# Minibinder variants against a glutathione-dependent thiol reductase

The target is a bacterial glutathione-dependent thiol reductase, or possibly one domain of it.

Target sequence: MKNTTSVCRIFGIKNCDTMKKARAWLDAHQIAYEFHDYRQDGADTELLSEFARHIDWTLLLNKRGTTWRQLDKTEQDAVTDAQSAIRLMSEKPALIKRPVLVSADGRYHLGFKADDYQQFFSLPA

The site is largely basic, with Lys20, Lys21, Arg39 and Arg69 on helices and Arg64 and Arg98 on loops. Among them lie a stretch from Asn15 to Thr18, which includes the acidic Asp17, and an uncharged patch at Gly65 and Thr66.

Starting binder sequence: GINESDYSPEELEIIEDAADSAIEDWADDHGIEISDDEFDRLREAILRNLVGEATADRVEAFSRRYLNQ

In silico complex, binder last:
Amino acid sequence: MKNTTSVCRIFGIKNCDTMKKARAWLDAHQIAYEFHDYRQDGADTELLSEFARHIDWTLLLNKRGTTWRQLDKTEQDAVTDAQSAIRLMSEKPALIKRPVLVSADGRYHLGFKADDYQQFFSLPA
Amino acid sequence: GINESDYSPEELEIIEDAADSAIEDWADDHGIEISDDEFDRLREAILRNLVGEATADRVEAFSRRYLNQ
Repeated sequence: MKNTTSVCRIFGIKNCDTMKKARAWLDAHQIAYEFHDYRQDGADTELLSEFARHIDWTLLLNKRGTTWRQLDKTEQDAVTDAQSAIRLMSEKPALIKRPVLVSADGRYHLGFKADDYQQFFSLPA
Repeated sequence: GINESDYSPEELEIIEDAADSAIEDWADDHGIEISDDEFDRLREAILRNLVGEATADRVEAFSRRYLNQ
């Protein structure tokens, strides 16, 4: 592990069980991080465009929950590319999957599984 | 259950997202696939059975208890 002055960042929504699990995992492994809450700290199109350079936008877009399913068919059908998805996600943060983890050296991981985080940080089991 | 007239549209989005998130986490933890219709029924059941004020923290905690019964 290289000694650096920057820390990783975790993005999501504060009152989410998966986010709480991910943050608890980082705390338990003494990994410094900054938390970015999409609702409180913003999720503008510049941020989401950067995510989309590293994560397929179709994986980033949450179509499972109420926010997507309450859109009418026309609104859903208008989402056809990264740009249209990013615009909608910036307006409706619940549509952005979480967590998004970004290391100090710029590596990206979507979602949380403890085994994935162990690999991401090169930690022993 | 919740009375939707007691909450702003923004508050309802947050409440519904908290329940949605708990259902997704529960399904993933148990290796369960659920249909969109069952997902919606679980969310509705969670919110219908919640007692007291609906905040994101309370909805998240109640949803976890409800789903693990």

The binder has 69 residues and meets the site with three helices. Each trial mutates the running best, initially this starting design. All structures and binding effects here are inferred by computation, not observed by experiment.

## Trial 1: D17A, D29N, D57E

Variant D17A/D29N/D57E is predicted to behave as a severely compromised binder. In the running best, binder Asp17 forms salt bridges with target Arg39 and Arg98, while binder Asp29 and Asp57 pair with target Lys21 and Lys20, respectively. The variant has no reliable pose. Losing negative charge against a basic site is a plausible cause, though no mutation is isolated.

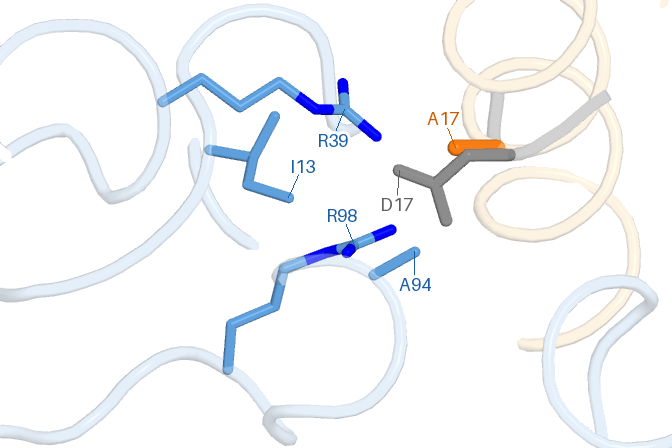
D17A overlaid on the earlier pose, with the old side chain gray, the new one orange, and target Ile13, Arg39, Ala94 and Arg98 blue. Each close-up shows one of several predicted models, with close polar atoms joined by dashes; the text follows the consensus of the predictions, so the two can differ.

## Trial 2: D17K, F39S, D57H

The computed outcome for D17K, F39S and D57H, against the running best, is a large loss. Lysine puts a positive charge where binder Asp17 pairs with target arginines. Serine removes the ring that rests against target Arg64 and Gly65, and histidine replaces the acid facing target Lys20. Any of these could contribute, and the new contacts remain uncertain.

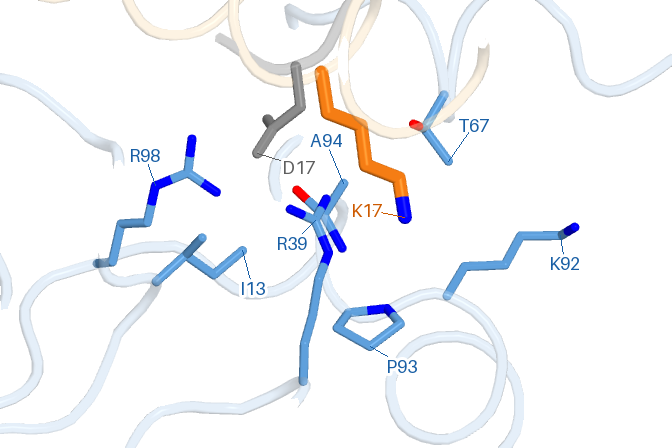
D17K on the earlier pose, with target residues including Arg39, Ala94 and Arg98.

## Trial 3: S21D, E24D, R64T

In the S21D/E24D/R64T variant, predicted recognition of the target is poorer than in the running best. Binder Ser21 grazes target Asp17, binder Glu24 lies against target Arg64, and binder Arg64 pairs with target Asp17. No dependable pose emerges, but adding an acid near target Asp17 while removing its positive partner is probably unfavorable.

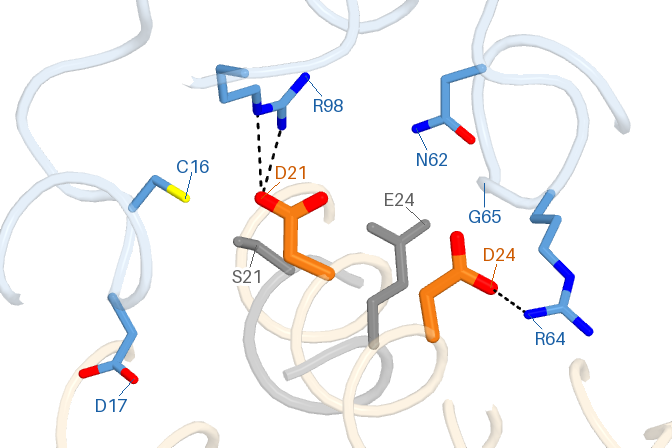
S21D and E24D, with target residues including Cys16, Asp17, Arg64 and Arg98.

## Trial 4: R43D

R43D is predicted to render the binder less potent than the running best. Binder Arg43, on helix 2, lies against target Thr66 and hydrogen-bonds to it. The variant's placement is uncertain, but aspartate is probably too short to keep that contact. Extra negative charge does not automatically suit a basic site.

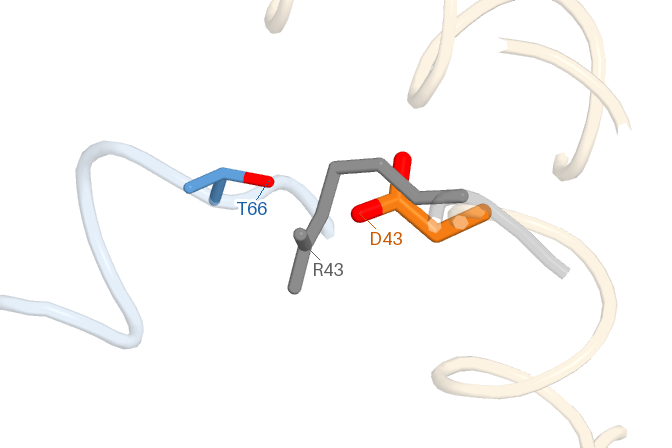
R43D on the earlier pose, with target Thr66.

## Trial 5: I14W, D25H, D57E

With I14W, D25H and D57E in place, modelled binding is weaker than for the running best. Binder Ile14 touches target Arg39, binder Asp25 bonds to target Thr18 and Lys21, and binder Asp57 pairs with target Lys20. The larger rings may crowd helix 1 against the target, although there is no trustworthy pose to confirm it.

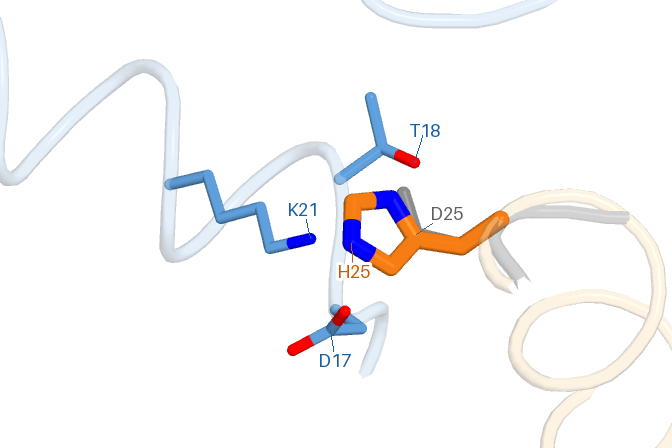
D25H on the earlier pose, with target Asp17, Thr18 and Lys21.

## Trial 6: D25S, D29E, E60S

Variant D25S/D29E/E60S is predicted to behave much like the running best, and is not kept. Binder Asp25 and Glu60 both sit near the like-charged target Asp17. The serines remove that opposition, with Ser25 hydrogen-bonding to target Lys21 and Ser60 to target Asp17. Binder Glu29 retains the salt bridge to target Lys21. The relief may be offset by losing the salt bridges from positions 25 and 60 to the target lysines.

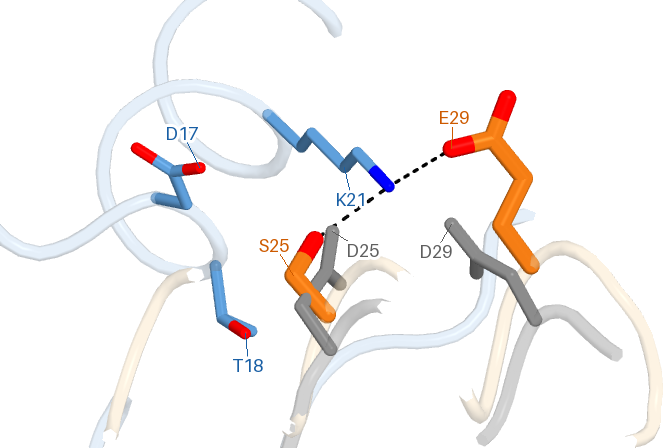
D25S and D29E, with target Asp17, Thr18 and Lys21.

## Trial 7: A56M

The predicted outcome for A56M, compared with the running best, is a loss. Binder Ala56, on helix 3, sits against target Asn15. The variant cannot be placed with confidence, and the space beside this target loop may be too tight for methionine.

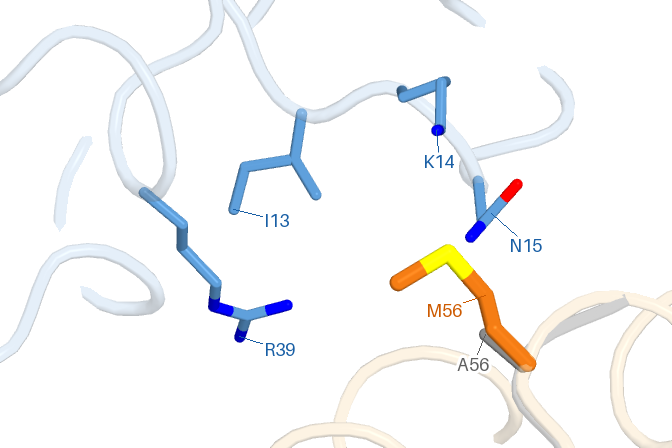
A56M on the earlier pose, with target Ile13, Lys14, Asn15 and Arg39.

## Trial 8: D36L

In the D36L variant, computed recognition is poorer than in the running best. Binder Asp36, on helix 2, contacts target Arg69 and forms a salt bridge with it. Leucine offers neither charge nor hydrogen bonding, which may explain the loss, though its own contacts are unresolved.

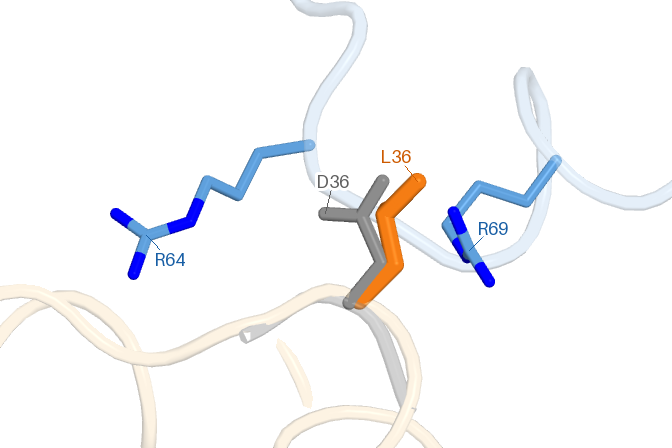
D36L on the earlier pose, with target Arg64 and Arg69.

## Trial 9: F39D

F39D is expected to render the binder far less potent than the running best. Binder Phe39, on helix 2, rests against target Arg64 and Gly65, and the variant has no clear binding mode. A small charged group probably cannot replace the ring's broad surface, and it may also disturb the binder's own packing.

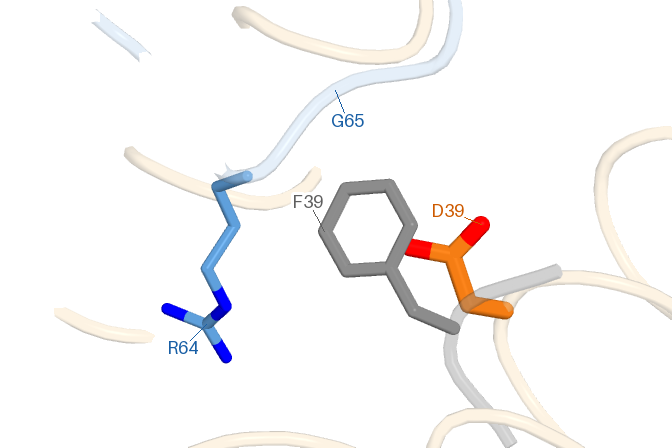
F39D on the earlier pose, with target Arg64 and Gly65.

## Trial 10: I14F, D17M, D20A

With I14F, D17M and D20A in place, predicted binding is weaker than for the running best. Methionine cannot reproduce the salt bridges of binder Asp17, and alanine lacks the carboxylate of binder Asp20, which hydrogen-bonds to the backbone and side chain of target Thr66. Phenylalanine adds bulk beside target Arg39. Lost polar anchoring is a likely cause, but the pose is uncertain.

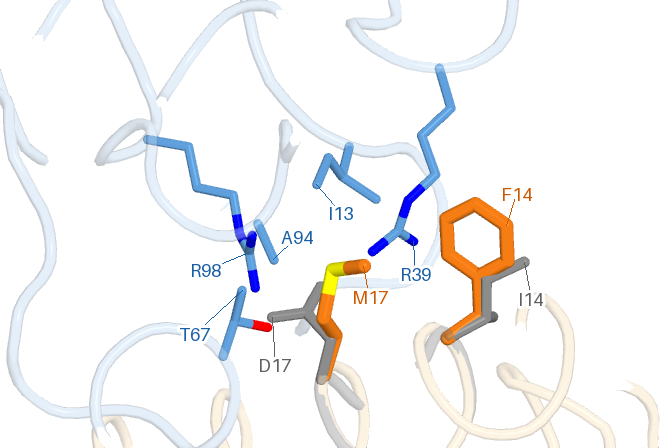
D17M and I14F on the earlier pose, with target residues including Arg39, Ala94 and Arg98.

## Trial 11: D17W, D36Y, E60L

Variant D17W/D36Y/E60L is predicted to behave as an improved binder, and becomes the running best. Binder Trp17 trades salt bridges for packing against target Ile13, Asn15, Cys16, Ala94 and Arg98. Binder Tyr36 gives up the charge pairing with target Arg69 but stays against it, and hydrogen-bonds to the backbone of target Lys63, as a leucine side chain could not.

Binder Leu60 loses the salt bridge to target Lys20, ends the charge opposition with target Asp17, and settles onto target Asn15 and Cys16. Nearby, binder Glu24 gains bonds to target Asn62 and Arg98. The credit belongs to the mutations as a set.

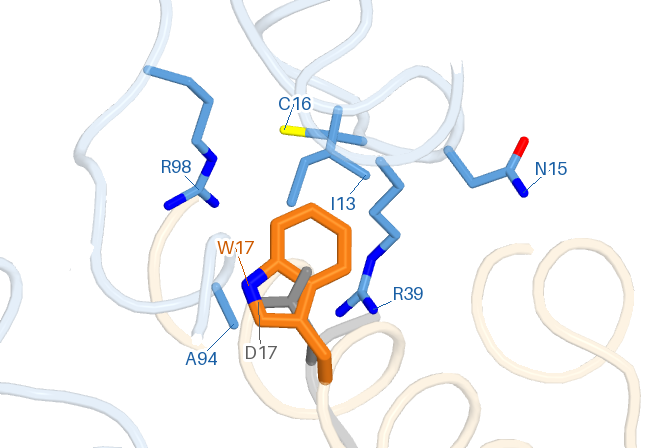
D17W, with target Ile13, Asn15, Cys16, Arg39, Ala94 and Arg98.

## Trial 12: W17D, D25N, L60N

The computed outcome for W17D, D25N and L60N, against the running best, is a large loss. The mutations remove the hydrophobic side chains covering target Asn15 and Cys16, and neutralize binder Asp25, which now pairs with target Arg98. No reliable pose results. Stripping that packing may be costly, but the individual effects cannot be separated.

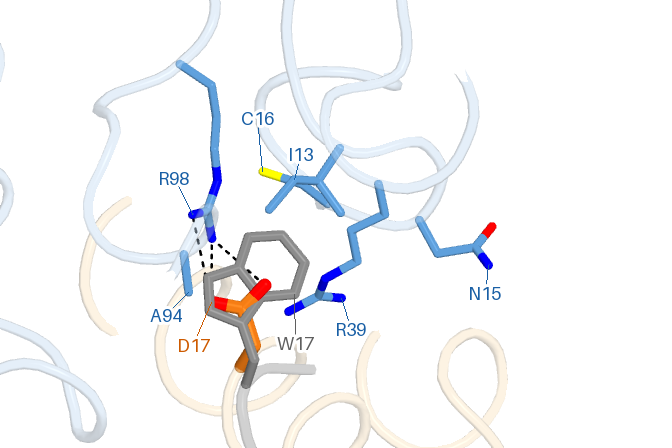
W17D, with target Ile13, Asn15, Cys16, Arg39, Ala94 and Arg98.

## Trial 13: E16Y, W17D, D57E

In the E16Y/W17D/D57E variant, predicted recognition is improved, making it the running best. Binder Glu16 only brushes target Gln70, whereas Tyr16 lies against both Gln70 and Thr66. Binder Asp17 gives up the tryptophan's broad packing and recovers the salt bridges to target Arg39 and Arg98. Binder Glu57 keeps a hydrogen bond to target Asn15 and adds packing there. W17D also appears in trial 12, so the accompanying mutations seem to decide the difference.

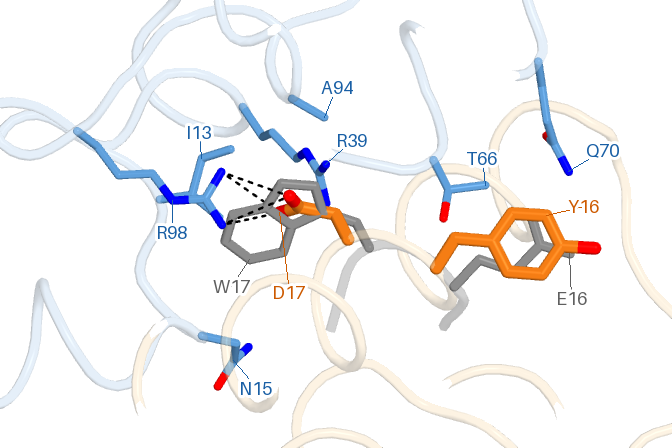
W17D and E16Y, with target residues including Arg39, Thr66, Gln70 and Arg98.

## Trial 14: D17W, A22Y, D40Q

D17W, A22Y and D40Q are predicted to render the binder far less potent than the running best. Binder Trp17 again swaps salt bridges for packing, and Tyr22 presses on target Asp17, which Ala22 hardly reaches. Binder Gln40 loses the salt bridge that Asp40 makes with target Arg69. Since tryptophan makes the same contacts in trial 11, suspicion falls on the lost charge at 40 or the bulk at 22, though neither is isolated.

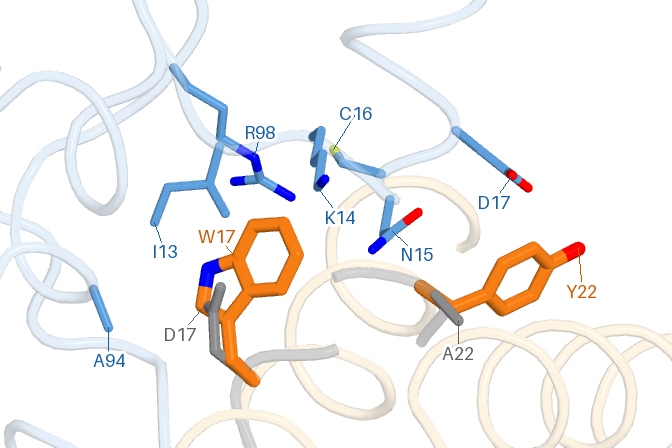
D17W and A22Y, with target residues including Asn15, Cys16, Asp17 and Arg98.

## Trial 15: E24R, R43H, E57K

With E24R, R43H and E57K in place, modelled binding is much weaker than for the running best. Binder Glu24, Arg43 and Glu57 contact target Arg64, Thr66 and Asn15, respectively, and their replacements cannot be located reliably. Turning acids into bases probably brings repulsion from the basic site, and histidine may fall short of target Thr66.

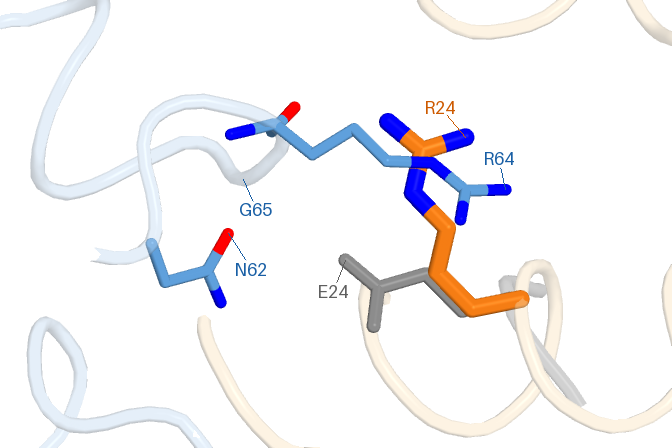
E24R on the earlier pose, with target Asn62, Arg64 and Gly65.

## Trial 16: D25S

Variant D25S is predicted to behave as an improved binder, and is carried forward. Binder Asp25 bonds to target Thr18 and Lys21 but sits near the like-charged target Asp17. Ser25 hydrogen-bonds to target Asp17 and Lys21, and binder Ser21 gains a hydrogen bond to the backbone of target Asp17. Relieving the repulsion seems worth more than the lost salt bridge. In trial 6, the other mutations or the different background may mask this benefit.

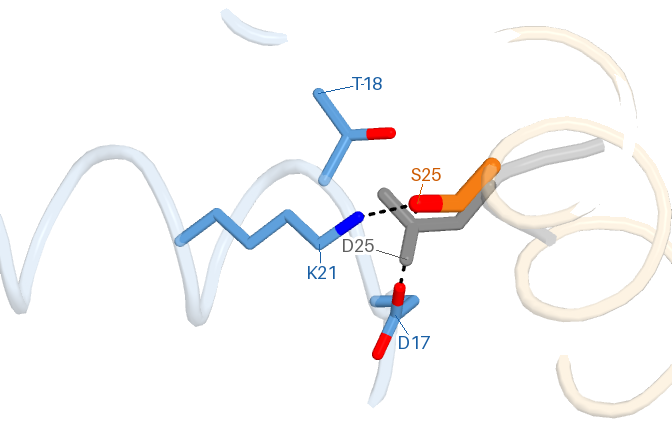
D25S, with target Asp17, Thr18 and Lys21.

## Trial 17: S21E

The predicted outcome for S21E, relative to the running best, is a large loss. Binder Ser21 fits against target Cys16 and the backbone of target Asp17. Glu21 keeps those contacts and adds hydrogen bonds to target Thr18, but it brings negative charge close to target Asp17. Binder Asp28 also loses its salt bridge to target Arg64. These electrostatic costs apparently outweigh the added contacts.

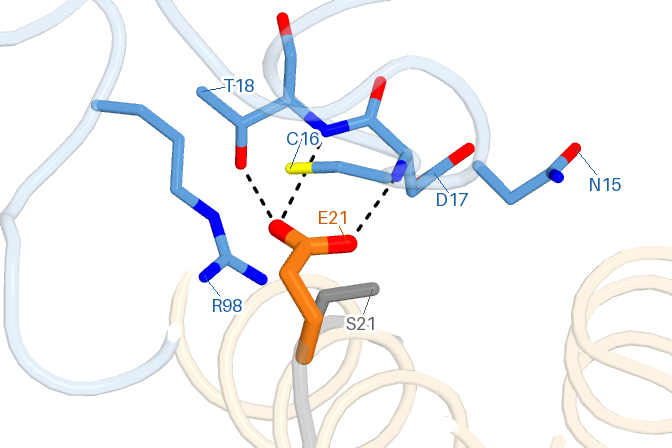
S21E, with target Asn15, Cys16, Asp17, Thr18 and Arg98.

## Trial 18: D17E, D20S, E57Y

In the D17E/D20S/E57Y variant, computed recognition is far poorer than in the running best. Glutamate lengthens the acid paired with target Arg39 and Arg98, serine replaces the acid bonded to target Thr66, and tyrosine adds bulk at target Asn15. The pose is unresolved, but the helix 1 anchors may depend on reach as well as charge.

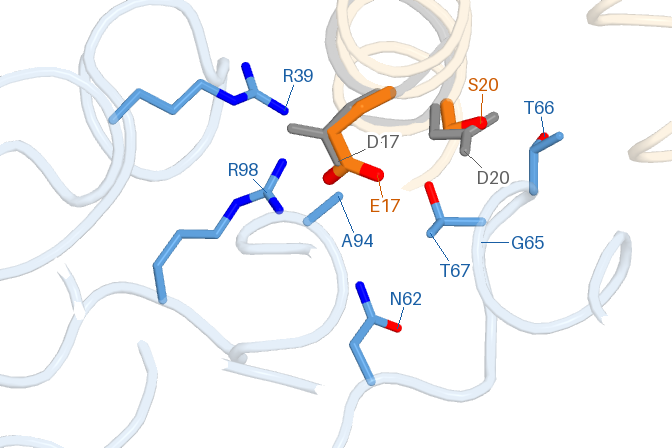
D17E and D20S on the earlier pose, with target residues including Arg39, Gly65, Thr66 and Arg98.

## Trial 19: Y16N, E24D, R64H

Y16N, E24D and R64H are expected to render the binder less potent than the running best. Binder Asn16 still touches target Thr66 but no longer Gln70, and binder His64 loses the salt bridge to target Asp17. Binder Asp24 gains a salt bridge to target Arg64 while binder Asp28 loses its own, so that exchange probably offers little compensation.

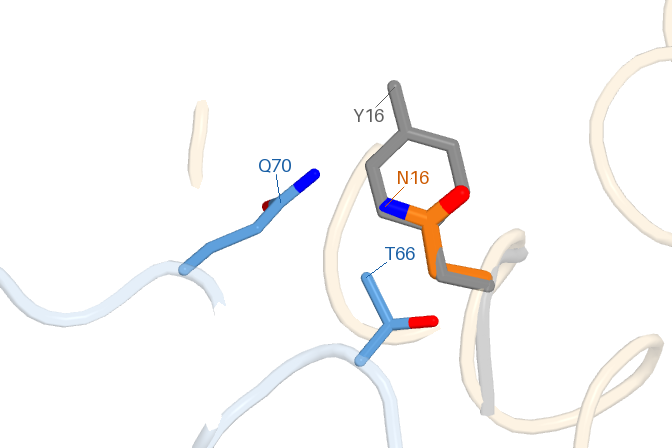
Y16N, with target Thr66 and Gln70.

## Final design: E16Y, D25S, D36Y, D57E, E60L

The overall best is the trial 16 variant, which has a confidently modelled interface and is predicted to bind far better than the start.

Final sequence: GINESDYSPEELEIIYDAADSAIESWADDHGIEISYDEFDRLREAILRNLVGEATAERVLAFSRRYLNQ

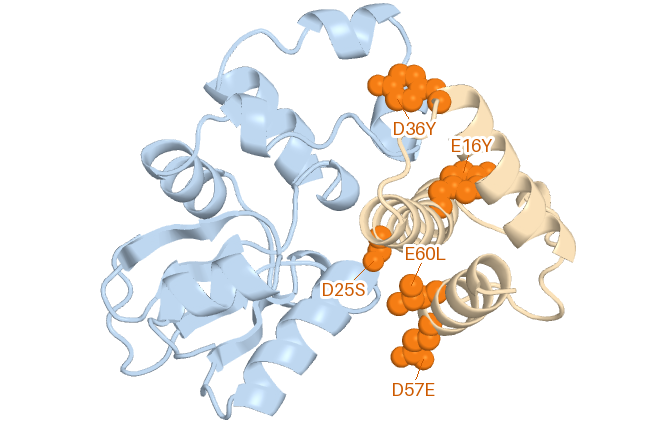
The whole final complex, with the target pale blue, the binder pale orange, and side chains that differ from the start as orange spheres.

## What this target wants from a binder

The predictions favor well-placed acids: binder Asp17 at target Arg39 and Arg98, Asp28 at target Arg64, Asp29 at target Lys21, and Asp40 at target Arg69. Target Thr66 is held by hydrogen bonds from binder Asp20 and Arg43. Packing comes from binder Tyr16 at target Thr66 and Gln70, Tyr36 at target Arg69, and Glu57 at target Asn15. Tryptophan can serve at binder position 17 in some combinations. Most of these preferences rest on modelled contacts and grouped mutations.

Around target Asp17, the predictions favor neutral or positive partners: small polar serines at binder positions 21 and 25, leucine at 60 and arginine at 64.

Single mutations argue against glutamate at binder position 21, aspartate in place of Phe39 or Arg43, leucine at 36 and methionine in place of the small Ala56. Less directly, the predictions also disfavor positive charge at binder positions 17, 24 and 57.